# Substitutions in a nanobody directed at a bacterial cupin domain

The target is a bacterial cupin type-2 domain-containing protein, possibly represented here by only one domain.

Target sequence: MPNILRATDRPTDAPRTIKFEGGHYGADVSFFAVVSDPGKRVGLHVHPYTEIWMVQEGMVRFRAGEEIVEAEPGDIMIVEPETAHGFENIGDGVLKMMCIHDAPGITQTFLDPDDA

Starting nanobody: QVQLQESGGGLVQAGGSLRLSCAASERTSSFYTMGWFRQGPGKEREFAAAIYWDDDSTYYADSVKGRFTISRDNDKNTVYLQMNSLKPDDTAVYYCAADRDYGGGTVDKADQYDYWGQGTQVTVSS

This is the structural model for those sequences.
Amino acid sequence: MPNILRATDRPTDAPRTIKFEGGHYGADVSFFAVVSDPGKRVGLHVHPYTEIWMVQEGMVRFRAGEEIVEAEPGDIMIVEPETAHGFENIGDGVLKMMCIHDAPGITQTFLDPDDA
Amino acid sequence: QVQLQESGGGLVQAGGSLRLSCAASERTSSFYTMGWFRQGPGKEREFAAAIYWDDDSTYYADSVKGRFTISRDNDKNTVYLQMNSLKPDDTAVYYCAADRDYGGGTVDKADQYDYWGQGTQVTVSS
Repeated sequence: MPNILRATDRPTDAPRTIKFEGGHYGADVSFFAVVSDPGKRVGLHVHPYTEIWMVQEGMVRFRAGEEIVEAEPGDIMIVEPETAHGFENIGDGVLKMMCIHDAPGITQTFLDPDDA
Repeated sequence: QVQLQESGGGLVQAGGSLRLSCAASERTSSFYTMGWFRQGPGKEREFAAAIYWDDDSTYYADSVKGRFTISRDNDKNTVYLQMNSLKPDDTAVYYCAADRDYGGGTVDKADQYDYWGQGTQVTVSS
């Protein structure tokens, strides 16, 4: 019997961003399916694995290392292990983005932005 | 319309305890992050504590770590701040705040919270 996580089984009052850790199901990848309003940010952090971002809706300002990149629907961004990265929704509407973690569980180490 | 209402503030002697409550008009699980901020006399509003919906992970400002405990009760739509070993420097208006978005590494940033309570005064006498 396949494992099926039905959208209709999620509580109607759950947060909009979905966190999925594939290790619970024998998978080697995890993800956030991000839903984020204008001006919302995720601070700089690192992972011990590759992360892949794909913008599905909206506009994002992405920081990776010293680079700042604005991305649009369809753009794919690849972050190498131990590279500091974060993002901000810079659009006028909702940002929807898949953030795929190349690991069965999600590990994030946030950096102190006050040192910037 | 999301409404947050704090209660439980008051006057307490140094070394004492208070428990603050924040009643939400929606279930607390509909917010990814809920937190407490405070503003002391002549000071800027500063972060105190936050709790994530996902796994109930908690964050604390260094100034309150070990003395304050944030918790929630989804059945009552309420978030709590248990404050122990209170000091005069803890005197402030305490605000409850809520954010629907995951903002890792930003729970201590007031501009990332969309919903705020009116505040409750805590006064710690020496």

The site spans strands and loops, including target residues Asp13 to Lys19, Val35 to His45 and Gln108 to Phe110. Numbering is sequential along each chain and follows no antibody scheme. All structures and binding effects described here are computed, not measured. Each variant is built on, and compared with, the best design so far, called the incumbent.

## Gly104Gln, Gly105Leu and Lys109Asp

With Gly104Gln, Gly105Leu and Lys109Asp in CDR3, the nanobody is predicted to bind more weakly. Leu105 packs against target Val42 and Phe110, and position 109 switches its salt bridge from target Asp114 to Arg41. However, position 104 loses its backbone hydrogen bond to target Gly43, and binder Asp101 its bridge to Lys40. These losses may outweigh the gains.

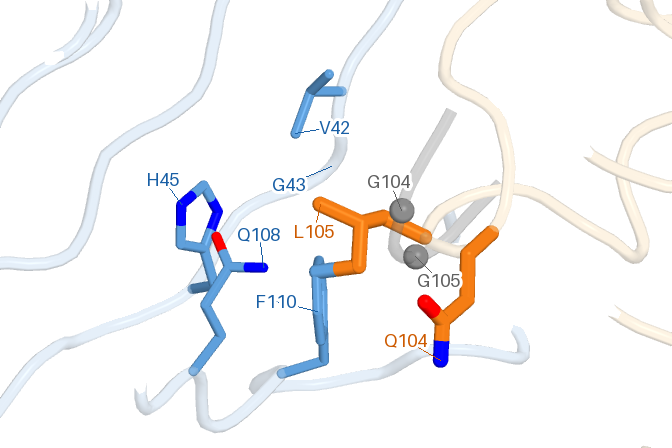
Gly105Leu and Gly104Gln near target Val42, Gly43 and Phe110, with old side chains gray, new ones orange and target residues blue. Here and below, any dashes link polar atoms that lie close in one sampled model; only those that persist from model to model count as bonds in the text.

## Ser30Arg and Tyr32Lys

The CDR1 pair Ser30Arg and Tyr32Lys is predicted to be severely damaging. The original serine pairs backbones with target Asp13, and the tyrosine rests on Pro15. Long cationic side chains may fit poorly here, but the variant cannot be placed reliably.

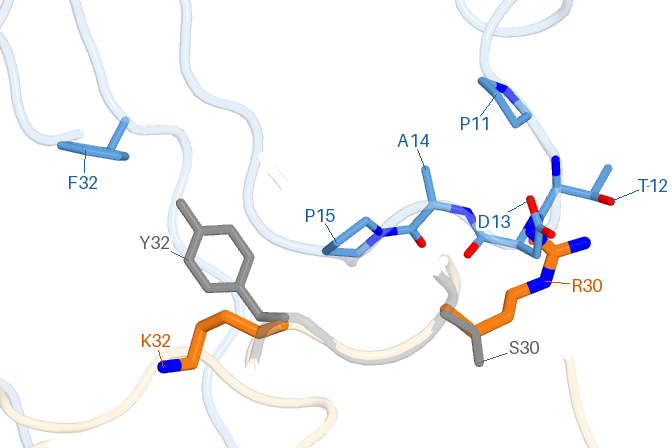
Ser30Arg and Tyr32Lys, laid onto the earlier design's pose, near target Asp13 and Pro15.

## Ser29Asn, Asp54Glu and Gly105Phe

Combining Ser29Asn (CDR1), Asp54Glu (CDR2) and Gly105Phe (CDR3) is computed to be highly unfavorable. In the incumbent, Ser29 hydrogen-bonds to target Asp13, Asp54 bridges to Lys19, and Gly105 only grazes Phe110 and Pro113. All three grow, possibly crowding the interface, though no dependable model shows how.

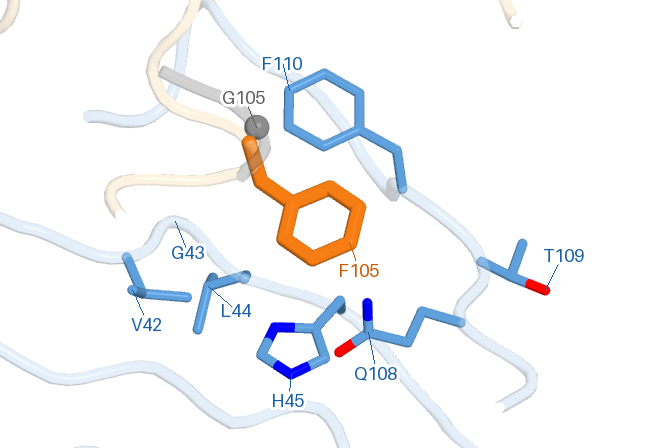
Gly105Phe near target Val42, Gly43 and Phe110.

## Tyr102Leu and Gly105Glu

A variant carrying Tyr102Leu and Gly105Glu in CDR3 is predicted to bind far more weakly. Tyr102 lies against target Thr17 and Val42 and hydrogen-bonds to Gln108, a bond leucine's side chain cannot make. Glu105 brings charge to a position near target Phe110. The binding geometry is uncertain, and either change could be responsible.

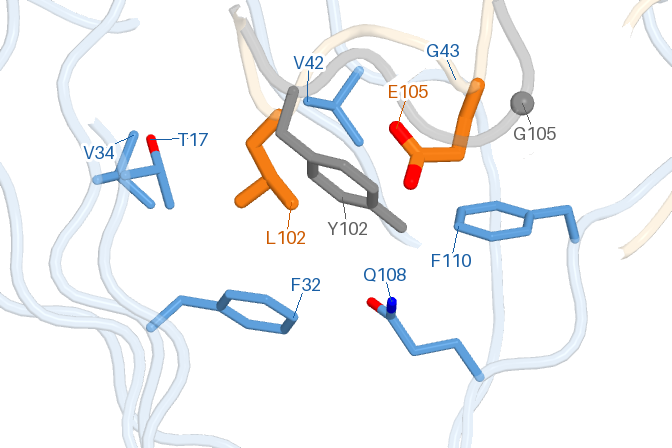
Gly105Glu and Tyr102Leu near target Thr17, Val42, Gln108 and Phe110.

## Gly103Ile and Lys109Gln

Gly103Ile and Lys109Gln, both in CDR3, are together computed to be favorable. Where glycine merely brushed target Arg41 and Val42, isoleucine packs against Lys40, whose long aliphatic stem suits a hydrophobic partner. Gln109 gives up the bridge to target Asp114 for a hydrogen bond to Arg41, perhaps also easing repulsion from that arginine. Binder Asp99 gains packing on Lys40, while Asp101 loses its bridge there. This variant becomes the incumbent.

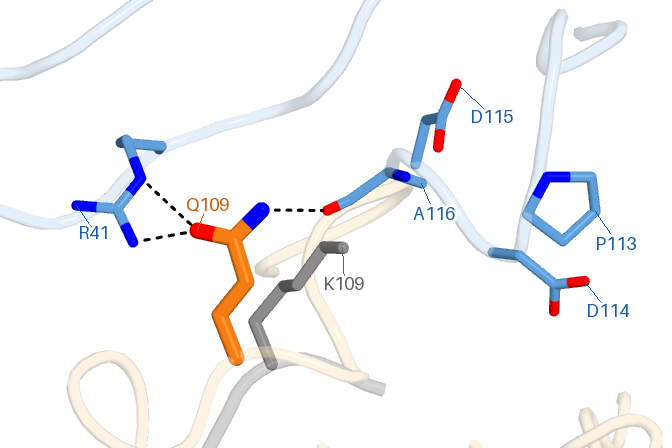
Lys109Gln near target Arg41 and Asp114.

## Tyr52Leu, Gly104Tyr and Thr106Ser

With Tyr52Leu in CDR2 and Gly104Tyr and Thr106Ser in CDR3, the nanobody is predicted to bind more tightly. Unlike the earlier glutamine, Tyr104 keeps the backbone bond to target Gly43. It also packs on His45, Gln108 and Phe110 and hydrogen-bonds to the backbones of the latter two, suggesting that a ring with a polar tip suits this surface.

Ser106 retains threonine's contacts with target Arg41 and adds a bond to the Gly43 backbone, while binder Tyr102 trades packing on Phe110 for Phe32. Position 52 has no lasting contact in either form. All three substitutions are carried forward, their separate contributions unresolved.

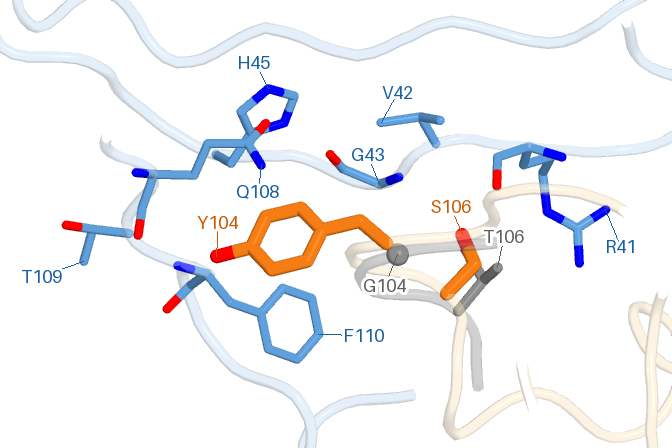
Gly104Tyr and Thr106Ser near target Arg41, Gly43, His45, Gln108 and Phe110.

## Tyr32Leu and Asp101Glu

Pairing Tyr32Leu (CDR1) with Asp101Glu (CDR3) is predicted to be very damaging. Glu101 preserves the bridge to target Arg16 and adds a hydrogen bond to Ser36, but Leu32 keeps only Pro15, losing Thr17. Binder Trp53, Asp54 and Asp99 also lose packing, which suggests a broadly loosened fit.

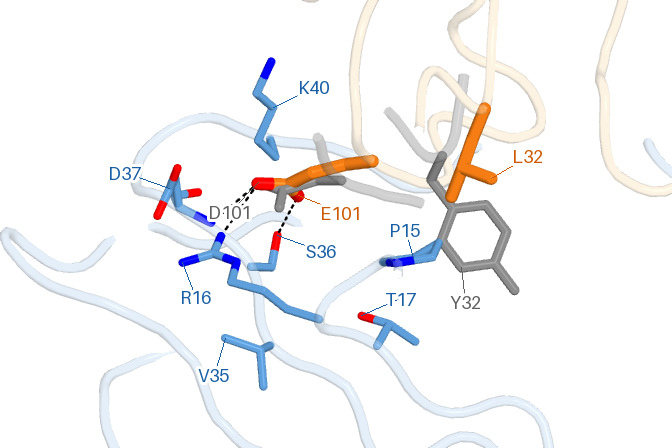
Asp101Glu and Tyr32Leu near target Pro15, Arg16, Thr17 and Ser36.

## Arg27Leu and Asp111Gln

Arg27Leu (CDR1) with Asp111Gln (CDR3) is computed to be strongly unfavorable. Leu27 loses arginine's marginal contact with target Asp13, and neutral Gln111 scarcely reaches Arg41. The vanished salt bridge between Asp111 and Arg41 is the likelier cause.

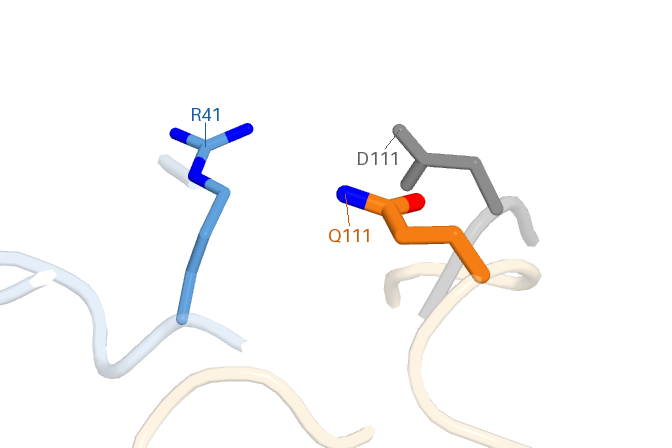
Asp111Gln beside target Arg41.

## Ser29Leu and Asp99Glu

The variant with Ser29Leu (CDR1) and Asp99Glu (CDR3) is predicted to bind much more weakly. Leu29 loses serine's light contact with target Asp13, and Glu99 bridges to Lys40 without packing against it. The nanobody shifts, gaining CDR1 contacts with target Pro11 and Asp13 but pulling its Tyr32 off Pro15 and Thr17. Preserving charge apparently does not guarantee the fit.

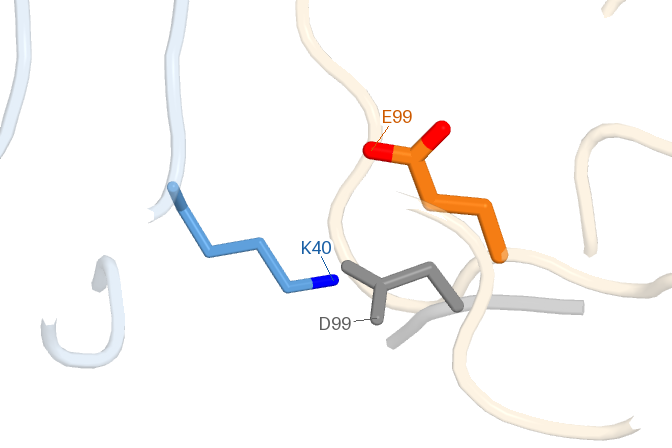
Asp99Glu beside target Lys40.

## Ile103Phe and Gln109Asp

In CDR3, Ile103Phe and Gln109Asp are jointly predicted to be severely damaging. Asp109 turns the hydrogen bond with target Arg41 into a salt bridge, but Phe103 abandons Lys40. Binder Asp99 and Ser106 lose packing too, and Ser106 its bond to Gly43. The new bridge seems unable to offset the poorer fit along this strand.

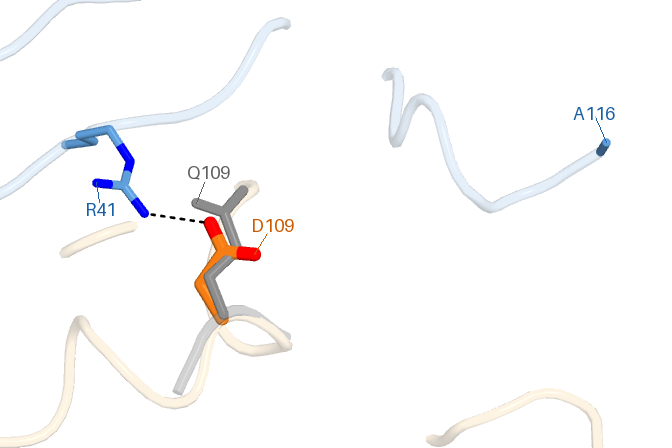
Gln109Asp near target Arg41 and Ala116.

## Gly105Phe and Asp111Pro

Introducing Gly105Phe and Asp111Pro into CDR3 is computed to be highly unfavorable. Proline cannot reproduce the salt bridge to target Arg41, and phenylalanine adds bulk where glycine skimmed Gly43 and Phe110. Both may also constrain the loop, although no trustworthy arrangement emerges.

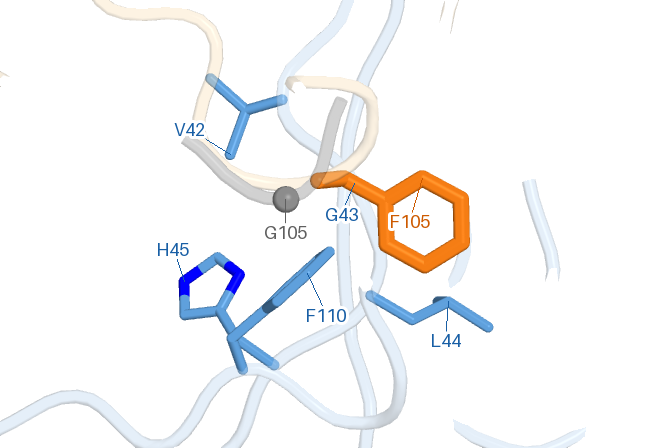
Gly105Phe, laid onto the earlier design's pose, near target Gly43, His45 and Phe110.

## Asp101Glu and Asp114Asn

With Asp101Glu and Asp114Asn in CDR3, the nanobody is predicted to bind far more weakly. Glu101 again keeps its bridge to target Arg16. Asn114 removes a like-charge approach to target Asp37 but forfeits the bridge to Lys40, and binder Asp99 and Ile103 stop packing on that lysine. Holding Lys40 may matter more than relieving the repulsion.

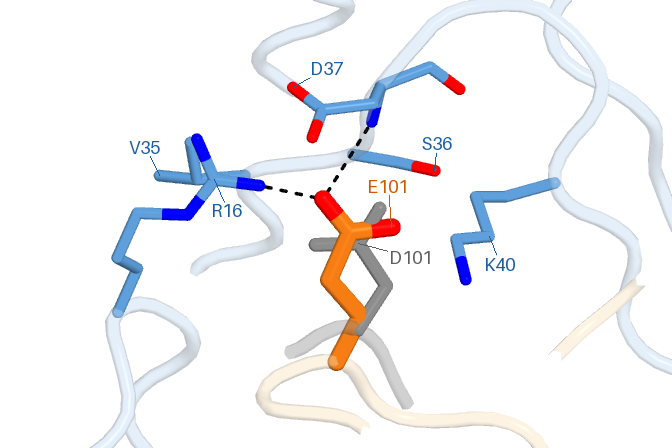
Asp101Glu near target Arg16, Asp37 and Lys40.

## Asp54Thr and Asp99Tyr

Asp54Thr (CDR2) and Asp99Tyr (CDR3) together are predicted to be very damaging. The salt bridges to target Lys19 and Lys40 disappear, although Tyr99 still packs on Lys40. The binder settles differently around target Ala14 and Pro15, consistent with these acids helping to position it.

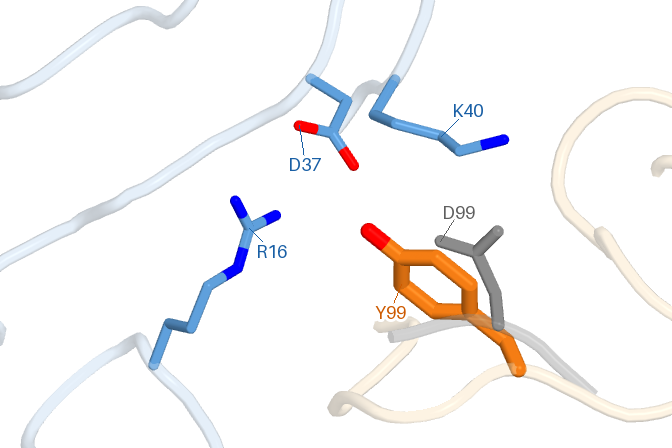
Asp99Tyr near target Arg16, Asp37 and Lys40.

## Tyr32Phe, Tyr102Met and Gly105Leu

Tyr32Phe (CDR1) with Tyr102Met and Gly105Leu (CDR3) is computed to be strongly unfavorable. Both replaced tyrosines lose target Thr17, and Met102, though still against target Phe32, drops the hydrogen bond to Gln108. Leu105 gains packing on target Gly43 and His45, but neighboring Tyr104 loses its bond to the Phe110 backbone. The added hydrophobic contact appears insufficient compensation.

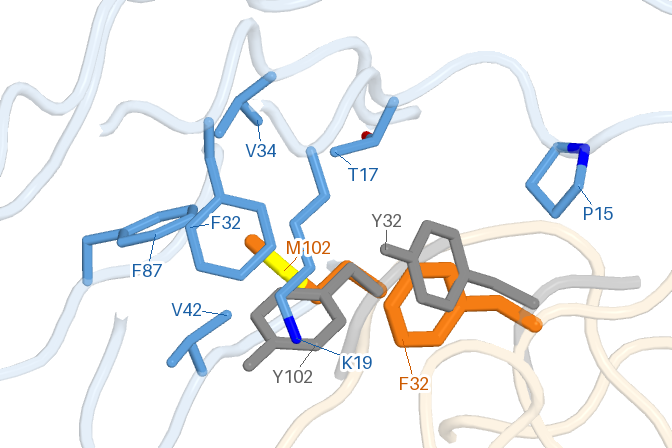
Tyr102Met and Tyr32Phe near target Pro15, Thr17 and Phe32.

## Ile103Asp, Gly105Trp and Asp108Tyr

A variant bearing Ile103Asp, Gly105Trp and Asp108Tyr in CDR3 is predicted to bind much more weakly. It replaces the hydrophobic partner of target Lys40, enlarges the glycine near Gly43, and alters the residue resting on Pro113. Without a credible model of the complex, the cause remains open.

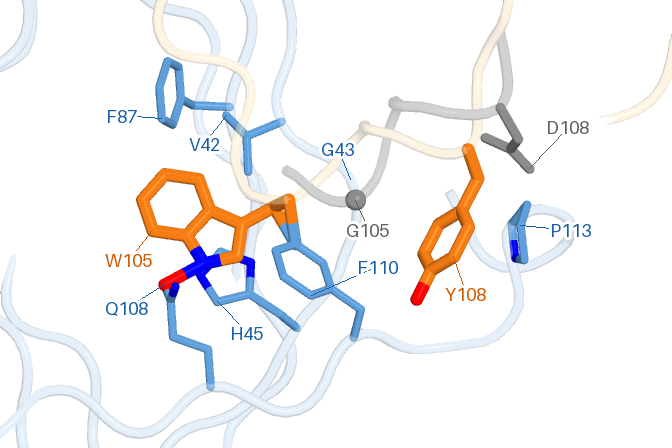
Gly105Trp and Asp108Tyr near target Gly43, Phe110 and Pro113.

## Thr28Ile and Asp108His

Thr28Ile (CDR1) with Asp108His (CDR3) is predicted to be advantageous. Position 28 has no persistent contact before or after, and position 108 exchanges packing on target Pro113 for a faint contact with Phe110. These contacts do not explain the gain, though removing an acid near the target's acidic C-terminal tail might help. Both substitutions are retained.

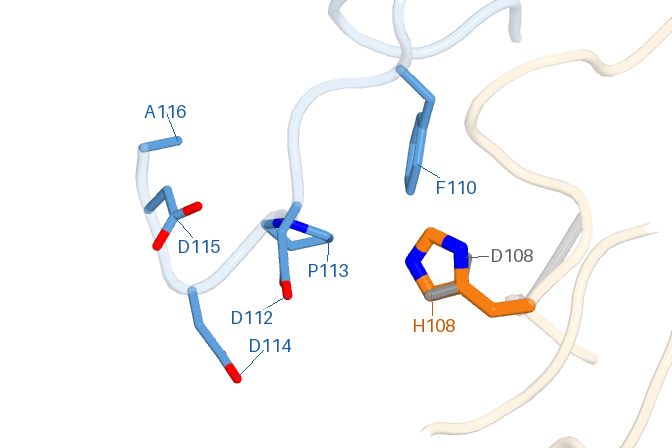
Asp108His near target Phe110, Pro113 and Asp114.

## What the target wants from a binder

The best design carries Thr28Ile, Tyr52Leu, Gly103Ile, Gly104Tyr, Thr106Ser, Asp108His and Lys109Gln. Its interface is modelled with confidence, and it is predicted to bind far more tightly than the starting nanobody.

Final nanobody: QVQLQESGGGLVQAGGSLRLSCAASERISSFYTMGWFRQGPGKEREFAAAILWDDDSTYYADSVKGRFTISRDNDKNTVYLQMNSLKPDDTAVYYCAADRDYIYGSVHQADQYDYWGQGTQVTVSS

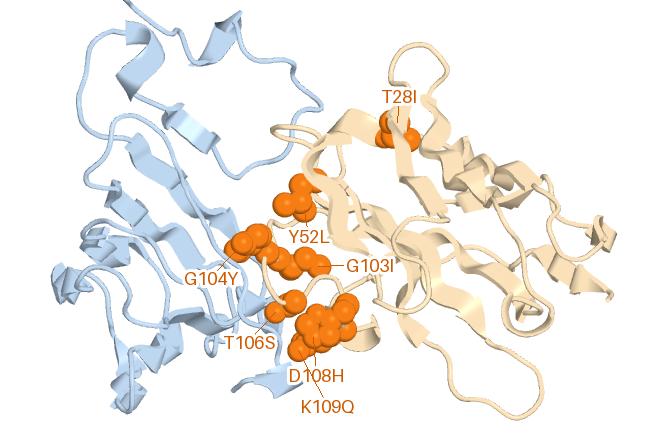
The final complex, with the target pale blue, the binder pale orange and side chains that differ from the start as orange spheres.

The predictions favor aspartates facing the target's basic residues: binder positions 54 and 55 at Lys19, 101 at Arg16, 99 and 114 at Lys40, and 111 at Arg41. Along the Lys40 to Gly43 stretch, they favor aliphatic Ile103, small polar Ser106 and neutral Gln109, with Gln112 bonding to the target backbone. Binder tyrosines suit the surfaces at target Pro15 and Thr17 (position 32), Thr17, Phe32 and Val42 (102), and His45, Gln108 and Phe110 (104). CDR1 serines 29 and 30 hold target Asp13.

The predictions disfavor neutralizing or lengthening the bridging aspartates, replacing Tyr32 or Tyr102, placing aspartate at 109, and enlarging Gly105. Because every substitution was tested alongside others, these preferences are inferences from combinations.